The target was a Tir chaperone (CesT) family protein from Gemmobacter: MTLEDLAQALTRAGFAGVELAPPLVYARGDGPSAPEFTATLADGVLLTQRFDVRAPEAALSDWKISQRGRLSIVNGETHLTLLVPEPDLALALPVWRGLMQAASKAAVSWRRGQRPLHGM

The starting binder was a 115-residue nanobody: QVQLQESGGGLVQAGGSLRLSCAASGSLSGVIYWTWYRQAPGKQREWVATMYSGGSTYYASSVEGRFTLSRDNAKNTVYLQMNSLKPEDTAVYYCNLLQLLGEYWGQGTQVTVSS

Backbone model:
């Protein structure tokens, strides 16, 4: 699979704003105003959505038990990731859409629970 | 958990060659890709080349055919062989490593190509 093939698969799955910008493919969930995610090649396909907020440790632990994919802290931000074998990509993309919706909903709670660092 | 160190930059005449190295130390599980970027003064950072963990390589059109990525797994090092260098290749070159659970950057190495 190439990056071009990956971009084509995301477009066929109905993701908006699909843009090939190596080493990544950028896309958005439902509609052009939806949050952005990235896709790239690995041993399969790595799907990533970034949140400009730090999820609490309890949220990371709960995600690991209750949801597919992984929620982690990278450089002070929260990343939702799903690693998908190439043959499974088409069937995994509806799952990914659901995971992004769940994480976006949870991020509202993370933001309300986090103290702003502005004016420090 | 991972530290990257670039080396191999320097001053070279147009048409010359340089070999950049990006050596990684620390935990290297779950590597997704190694990428080189470059940034000239006053310009936006530019993607140069990527090696995916599966070994496939991609190059920016401005460097394809002149630059070659390679890897030494025993040394946890990725190399960028730069041939037929042009003054337009003058920049600070940055190594980037993406892992499943982390993203890391080197501090950069200066490449200067004189005419």
């Amino acid at each position: 699979m190439t990056l071009e093939d990956l971009a084509q698969a995301l477009t066929r799955a109905g993701f908006a704003g699909v843009e090939l910008a190596p080493p990544l493919v950028y896309a958005r969930g439902d509609g052009p105003s939806a949050p952005e995610f990235t896709a790239t090649l690995a041993d399969g396909v790595l799907l990533t959505q970034r949140f400009d907020v730090r999820a609490p440790e309890a949220a990371l632990s709960d995600w690991k038990i209750s949801q597919r994919g992984r929620l982690s802290i990278v450089n002070g931000e929260t990343h939702l990731t799903l690693l998908v074998p190439e043959p499974d990509l088409a069937l995994a993309l509806p799952v990914w859409r659901g995971l992004m919706q769940a994480a976006s909903k949870a991020a509202v709670s993370w933001r309300r629970g986090q103290r702003p660092l502005h004016g420090m | 958990q991972v530290q990257l160190q670039e080396s191999g930059g320097g001053l070279v005449q147009a048409g010359g060659s340089l070999r950049l190295s990006c050596a990684a130390s620390g935990s290297l599980s779950g590597v997704i890709y190694w990428t080189w970027y470059r940034q000239a003064p006053g310009k936006q950072r530019e993607w140069v080349a990527t090696m995916y963990s599966g070994g496939s390589t991609y190059y920016a059109s401005s460097v394809e055919g002149r630059f070659t990525l390679s890897r030494d797994n025993a040394k946890n090092t990725v190399y960028l062989q730069m041939n037929s260098l042009k003054p337009e290749d003058t920049a600070v070159y940055y190594c980037n490593l993406l892992q499943l659970l982390g993203e890391y950057w080197g501090q950069g190495t200066q490449v200067t190509v004189s005419s």

The site on the target combined helical L3, the strand residues L24, T40, L41, L46, R70, S72, V74 and T81, and the loop residues P22, P23, A42, D43 and N75. Numbering runs sequentially along each chain and follows no antibody scheme. All structures and binding outcomes here were computed, and none was checked by experiment.

In the binder's CDR1, I32 lay against target A42 and L46, and Y33 against P23, L24 and T40. Framework W47 rested on target P22. In CDR2, T50 met target P23, Y52 contacted L3 and L41 while hydrogen bonding to the backbone of P23, and Y58 hydrogen bonded to the backbone of L3. In CDR3, L101 leaned on target R70. Each trial was compared with the baseline, the best design up to that point.

In trial 1, I32V/L101P/G102R in the binder was expected to leave affinity for the target about intact. Valine, one carbon shorter than isoleucine, kept target A42 but no longer reached L46. Proline at 101 traded target R70 for S72 and V74. Arginine at 102 only brushed target I73 and V74, much as glycine had brushed V74. Losses and gains may have cancelled, and the starting design remained the baseline.

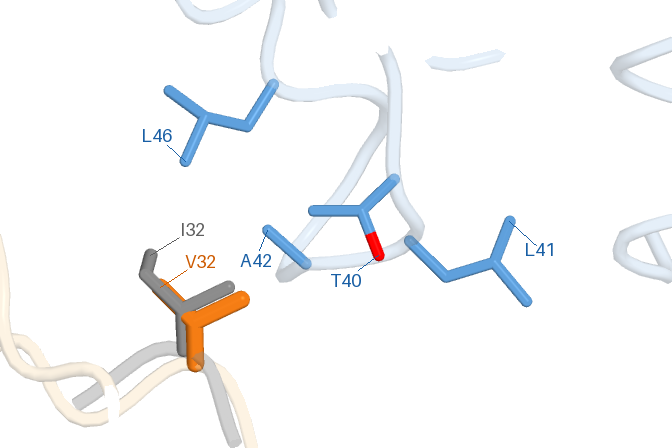
Binder change I32V near target T40, L41, A42 and L46, with the old side chain gray, the new one orange and the target's residues blue. The close-ups each come from a single predicted structure, whose polar contacts are dashed; the text goes by what most predictions agree on, which may be fewer bonds.

In trial 2, Y33R was predicted to be a far weaker binder than the baseline. The tyrosine had covered target P23, L24 and T40, whereas the arginine variant could not be placed reliably on the target. A flat ring suits such a largely nonpolar patch, and a flexible, charged chain was probably a poor substitute.

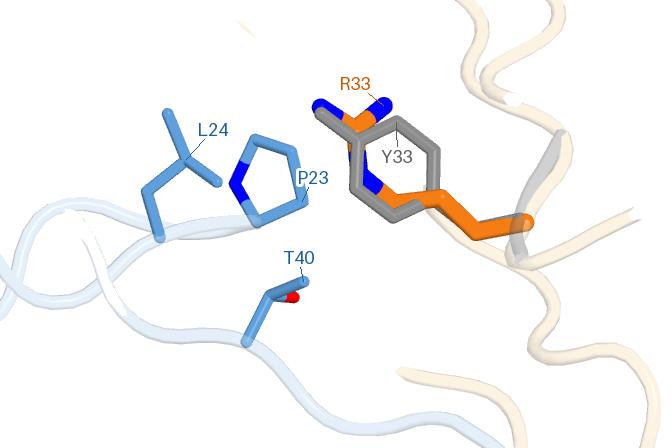
Binder Y33R, laid onto the baseline's pose, with target P23, L24 and T40.

Carrying Y33V/Y52N/E103N in trial 3, the binder was predicted to attach much less firmly. No dependable pose emerged. Two rings that together had covered target L3, P23, L24, T40 and L41 gave way to small side chains, while CDR3's E103 had only grazed target V74 and N75. Lost aromatic surface was a likely cause, though the three changes could not be separated.

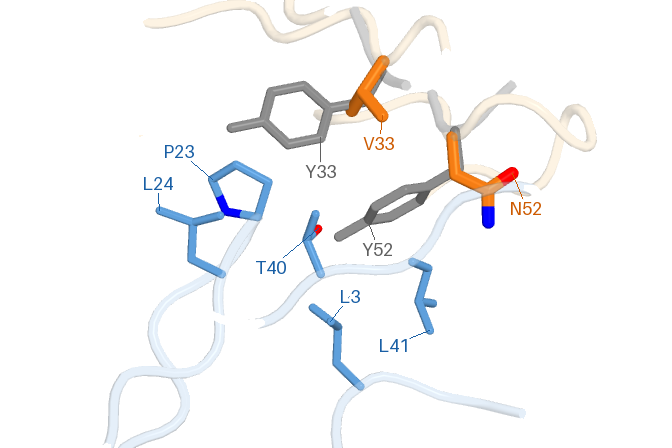
Binder Y52N and Y33V, laid onto the baseline's pose, with target L3, P23, L24, T40 and L41.

In trial 4, T50S/Y52F/Y58V was expected to raise affinity. Without its hydroxyl, residue 52 lost the hydrogen bond to the backbone of target P23, but the ring now packed against P23 as well as L3 and L41. Serine at 50 kept only a light touch on target P23, and valine at 58 gave up the bond to L3 and merely skimmed that residue. Nearby, binder S53 gained a hydrogen bond to the backbone of target D43.

Trading two hydrogen bonds for one can be favorable, since polar groups must shed water to bond and a nonpolar ring may sit better among leucines and proline. This trial alone could not assign the credit. All three changes entered the baseline.

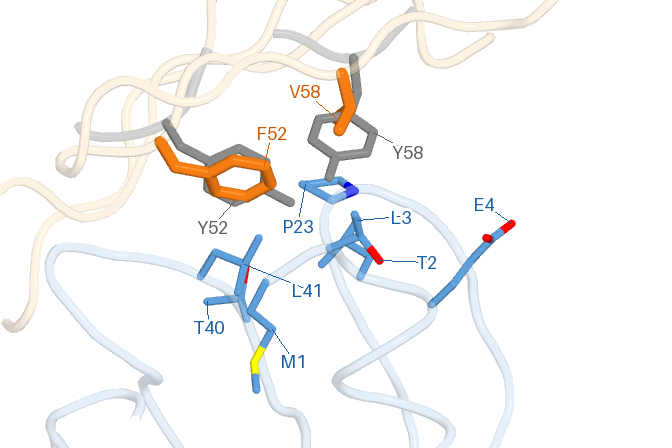
Binder Y52F and Y58V with target M1, T2, L3, E4, P23, T40 and L41.

As a variant of this new baseline, Y33L/F52W/G102S in trial 5 was modelled as a much weaker binder. Its position on the target was uncertain. Leucine removed the ring over target P23, L24 and T40, and tryptophan brought a larger ring to the L3, P23 and L41 patch. Either could have spoiled the fit, and an effect of serine at 102, where glycine had just grazed target V74, could not be excluded.

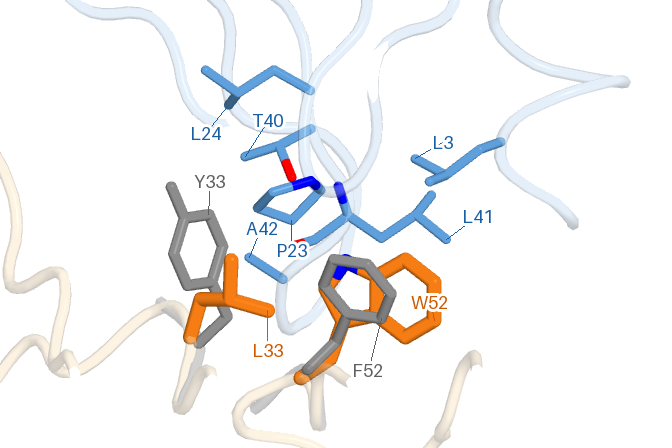
Binder F52W and Y33L, laid onto the baseline's pose, with target L3, P23, L24, T40, L41 and A42.

With S50I/F52W/L100Y in trial 6, the binder was predicted to hold on far less firmly. No trustworthy pose was found. All three side chains grew: at 50 and 52, beside target P23, and at 100 in CDR3, where the baseline's leucine nestled against target L46 and T81. Crowding was plausible, but it could not be traced to one position.

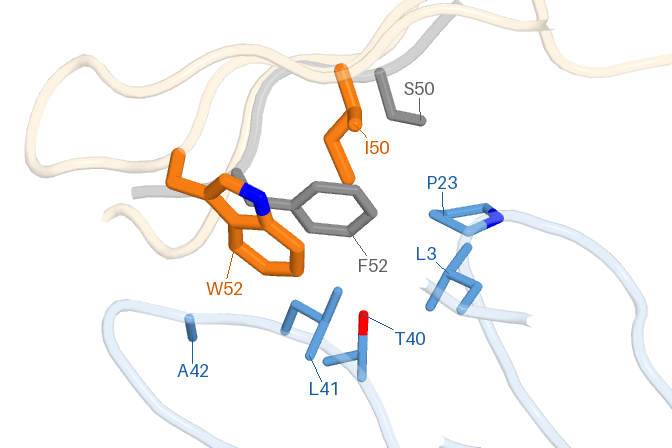
Binder F52W and S50I with target L3, P23, T40, L41 and A42.

In trial 7, F52L alone was expected to lower affinity sharply. Phenylalanine had spanned target L3, P23 and L41, and with leucine the complex had no well-defined arrangement. Both residues are hydrophobic, so the patch apparently needed the reach and flat face of a ring as well.

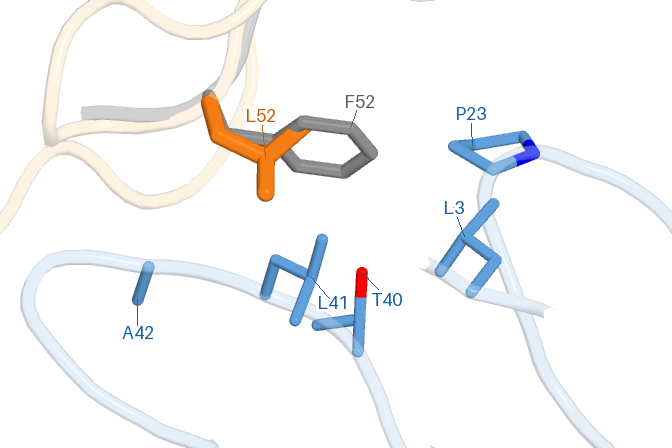
Binder F52L, laid onto the baseline's pose, with target L3, P23, T40, L41 and A42.

Trial 8's Y33F was computed to be a far weaker binder than the baseline. Removing only the hydroxyl from the ring over target P23, L24 and T40 left no reliable pose. Y33 had shown no hydrogen bond to the target, so its contacts did not explain the size of the loss. An aromatic ring alone was evidently insufficient here.

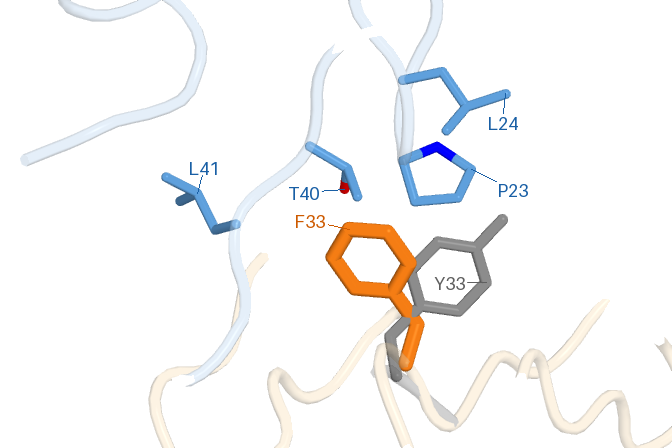
Binder Y33F, laid onto the baseline's pose, with target P23, L24, T40 and L41.

Carrying T35S in trial 9, the binder was predicted to attach with about equal firmness. This CDR1 residue made only glancing contact with target P23, as threonine or as serine, so its methyl group seemed to add little. The baseline kept T35.

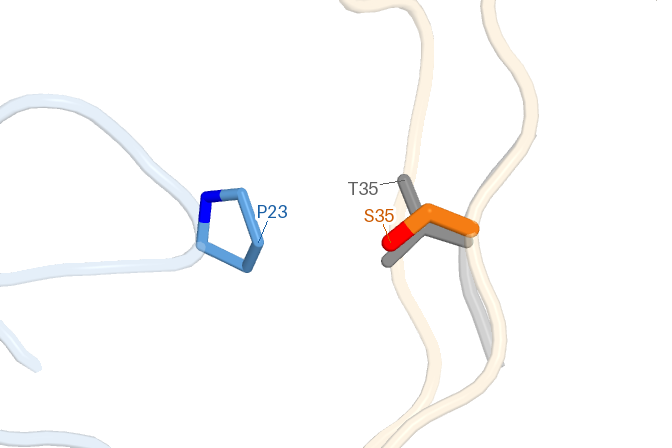
Binder T35S beside target P23.

In trial 10, S50I/S53M/G54L was expected to reduce affinity greatly. The variant had no convincing placement. Three small CDR2 residues had become larger hydrophobic ones, beside target P23 in the case of 50 and near the A42 and D43 loop for the others. Methionine also lacked the hydroxyl that serine could offer the backbone of D43. Added bulk and a lost polar contact may both have contributed.

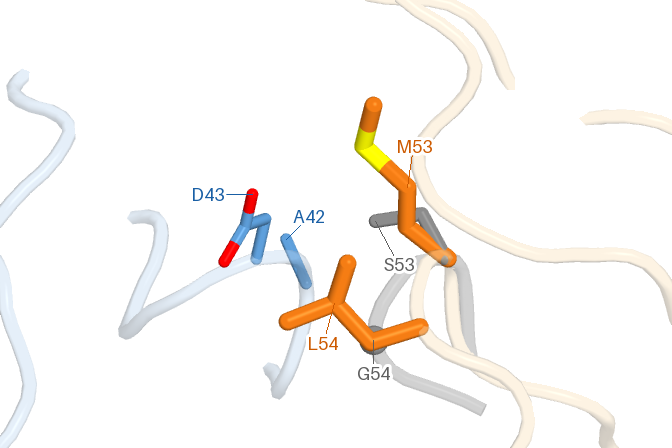
Binder G54L and S53M, laid onto the baseline's pose, with target A42 and D43.

Against the baseline, G54S in trial 11 was predicted to be a much weaker binder. Glycine had lightly touched target A42 and D43, and serine touched only A42. So small a difference hardly accounted for the result. Glycine permits backbone angles that other residues resist, and the CDR2 turn may have depended on that freedom, or on the absence of a side chain.

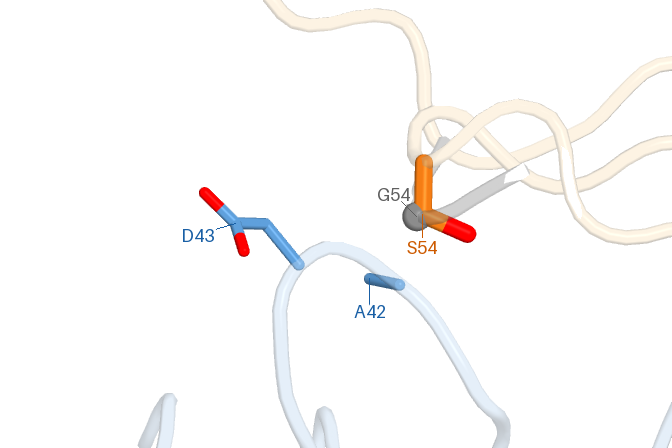
Binder G54S beside target A42 and D43.

With S50T in trial 12, the binder was predicted to attach more firmly. Restoring the original threonine turned a faint contact with target P23 into real packing, presumably through the added methyl group against the proline ring. This suggested that trial 4 had gained despite its T50S. The change was kept, so the baseline now differed from the start by Y52F/Y58V.

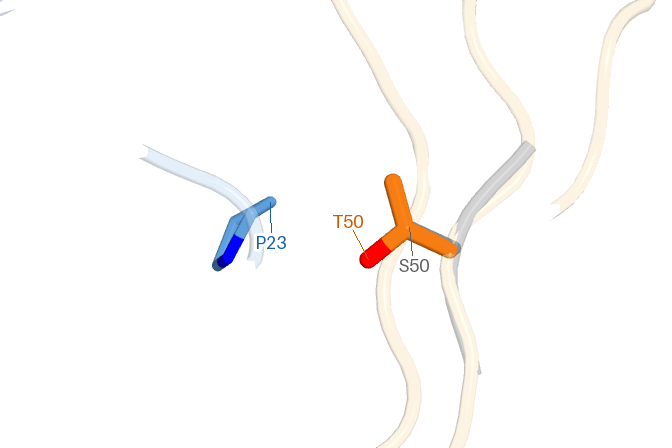
Binder S50T beside target P23.

In trial 13, L100K was expected to lower affinity steeply. Leucine had packed against target L46 and T81, while lysine made no lasting contact with the target. Its charge was probably ill suited to that patch, especially with target R70 nearby. The bond from binder S53 to target D43 also disappeared, suggesting that a CDR3 change could disturb the seating of CDR2.

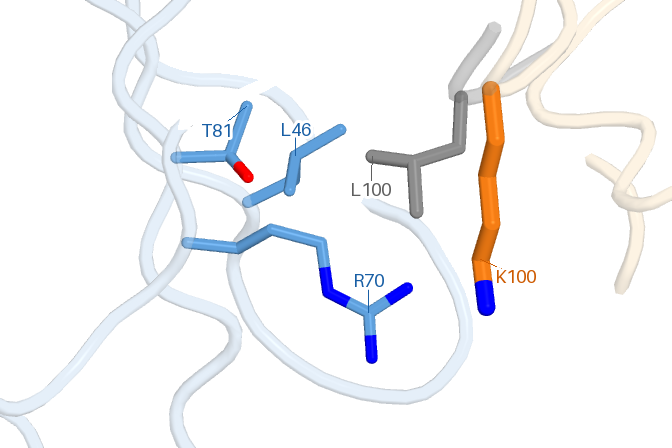
Binder L100K with target L46, R70 and T81.

Trial 14's F52Y/S53D/V58F was modelled as a far weaker binder than the baseline. Tyrosine regained the hydrogen bond to the backbone of target P23 and kept L41, but no longer packed against L3 or P23. Aspartate at 53 lost the bond to target D43, whose negative charge may have repelled it, and phenylalanine at 58 found no stable contact. A new hydrogen bond from the backbone of binder E103 to target N75 did not make up for the combined changes.

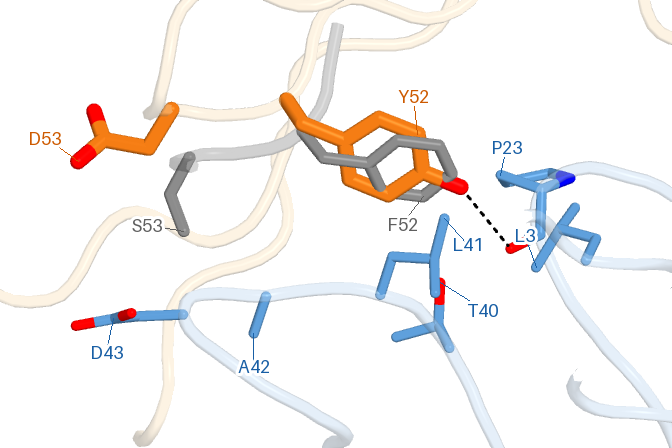
Binder F52Y and S53D with target L3, P23, T40, L41, A42 and D43.

Carrying I32L/Y33G/L101V in trial 15, the binder was predicted to attach much less firmly. Its pose could not be established. Glycine removed the whole side chain over target P23, L24 and T40, the likeliest cause given the single changes at 33. However, leucine also reshaped the residue facing target A42 and L46, and valine shortened L101, which by now only skimmed target R70, S72 and V74.

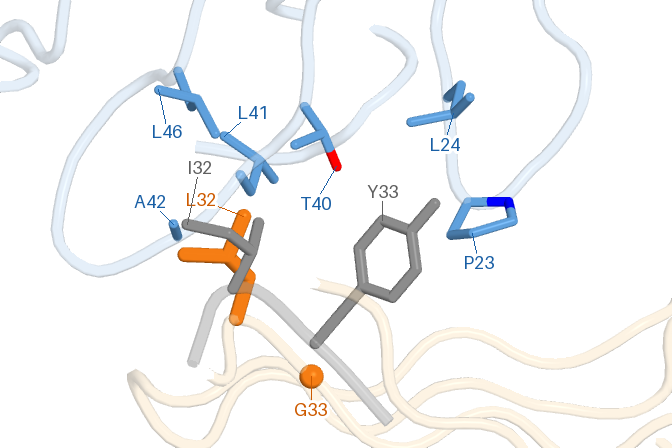
Binder I32L and Y33G with target P23, L24, T40, L41, A42 and L46.

In trial 16, F52Y alone was expected to lower affinity. Tyrosine kept target L3 and L41, but exchanged packing against P23 for a hydrogen bond to its backbone. This isolated the hydroxyl and supported Y52F as a contributor in trial 4. The proline seemed better served by a nonpolar ring than by the extra bond, and the baseline kept F52.

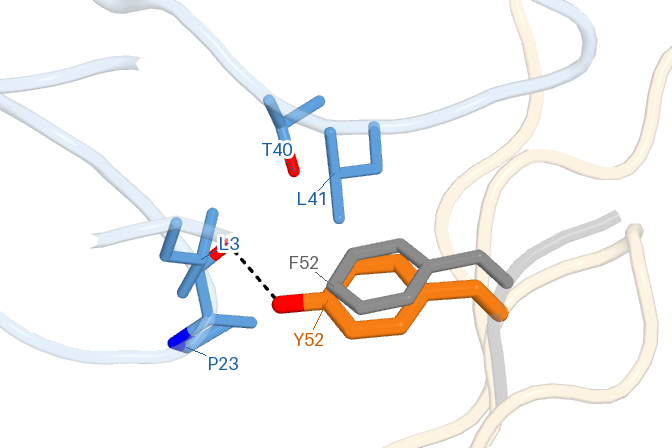
Binder F52Y with target L3, P23, T40 and L41.

The best design was that of trial 12, carrying Y52F/Y58V relative to the start: QVQLQESGGGLVQAGGSLRLSCAASGSLSGVIYWTWYRQAPGKQREWVATMFSGGSTVYASSVEGRFTLSRDNAKNTVYLQMNSLKPEDTAVYYCNLLQLLGEYWGQGTQVTVSS

It was predicted to bind far better than the starting nanobody, with moderate confidence in the modelled interface.

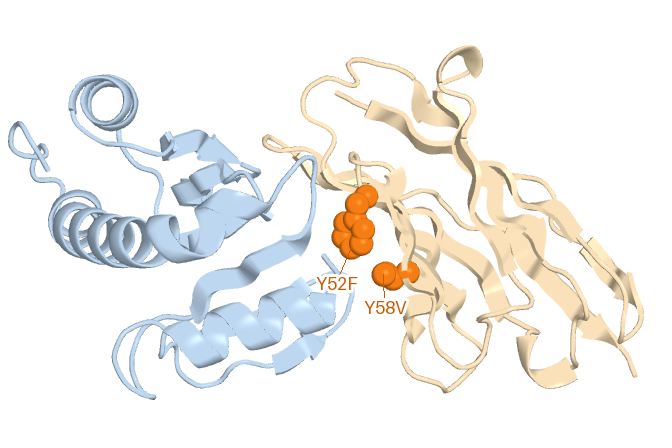
The whole final complex, with the target pale blue, the binder pale orange and the side chains that differ from the start as orange spheres.

For this target, the predictions favored close, mostly nonpolar packing around its P23. In the binder, that meant tyrosine at 33 over target P23, L24 and T40, phenylalanine at 52 across L3, P23 and L41, and threonine at 50 against P23. Binder L100 and I32 covered target L46 and its neighbors, W47 covered P22, and S53 supplied a hydrogen bond to the backbone of D43. V58 was never tested alone, and W47 was never varied.

The predictions disfavored every tested replacement of binder Y33, even phenylalanine, as well as leucine or tyrosine at 52, serine in place of T50 or G54, and lysine at 100. Tryptophan at 52, isoleucine at 50 and methionine or aspartate at 53 appeared only in combinations that fared poorly, which made them suspect without settling their individual effects. Modest variation was tolerated at 35 and, in one combination, at 32, 101 and 102.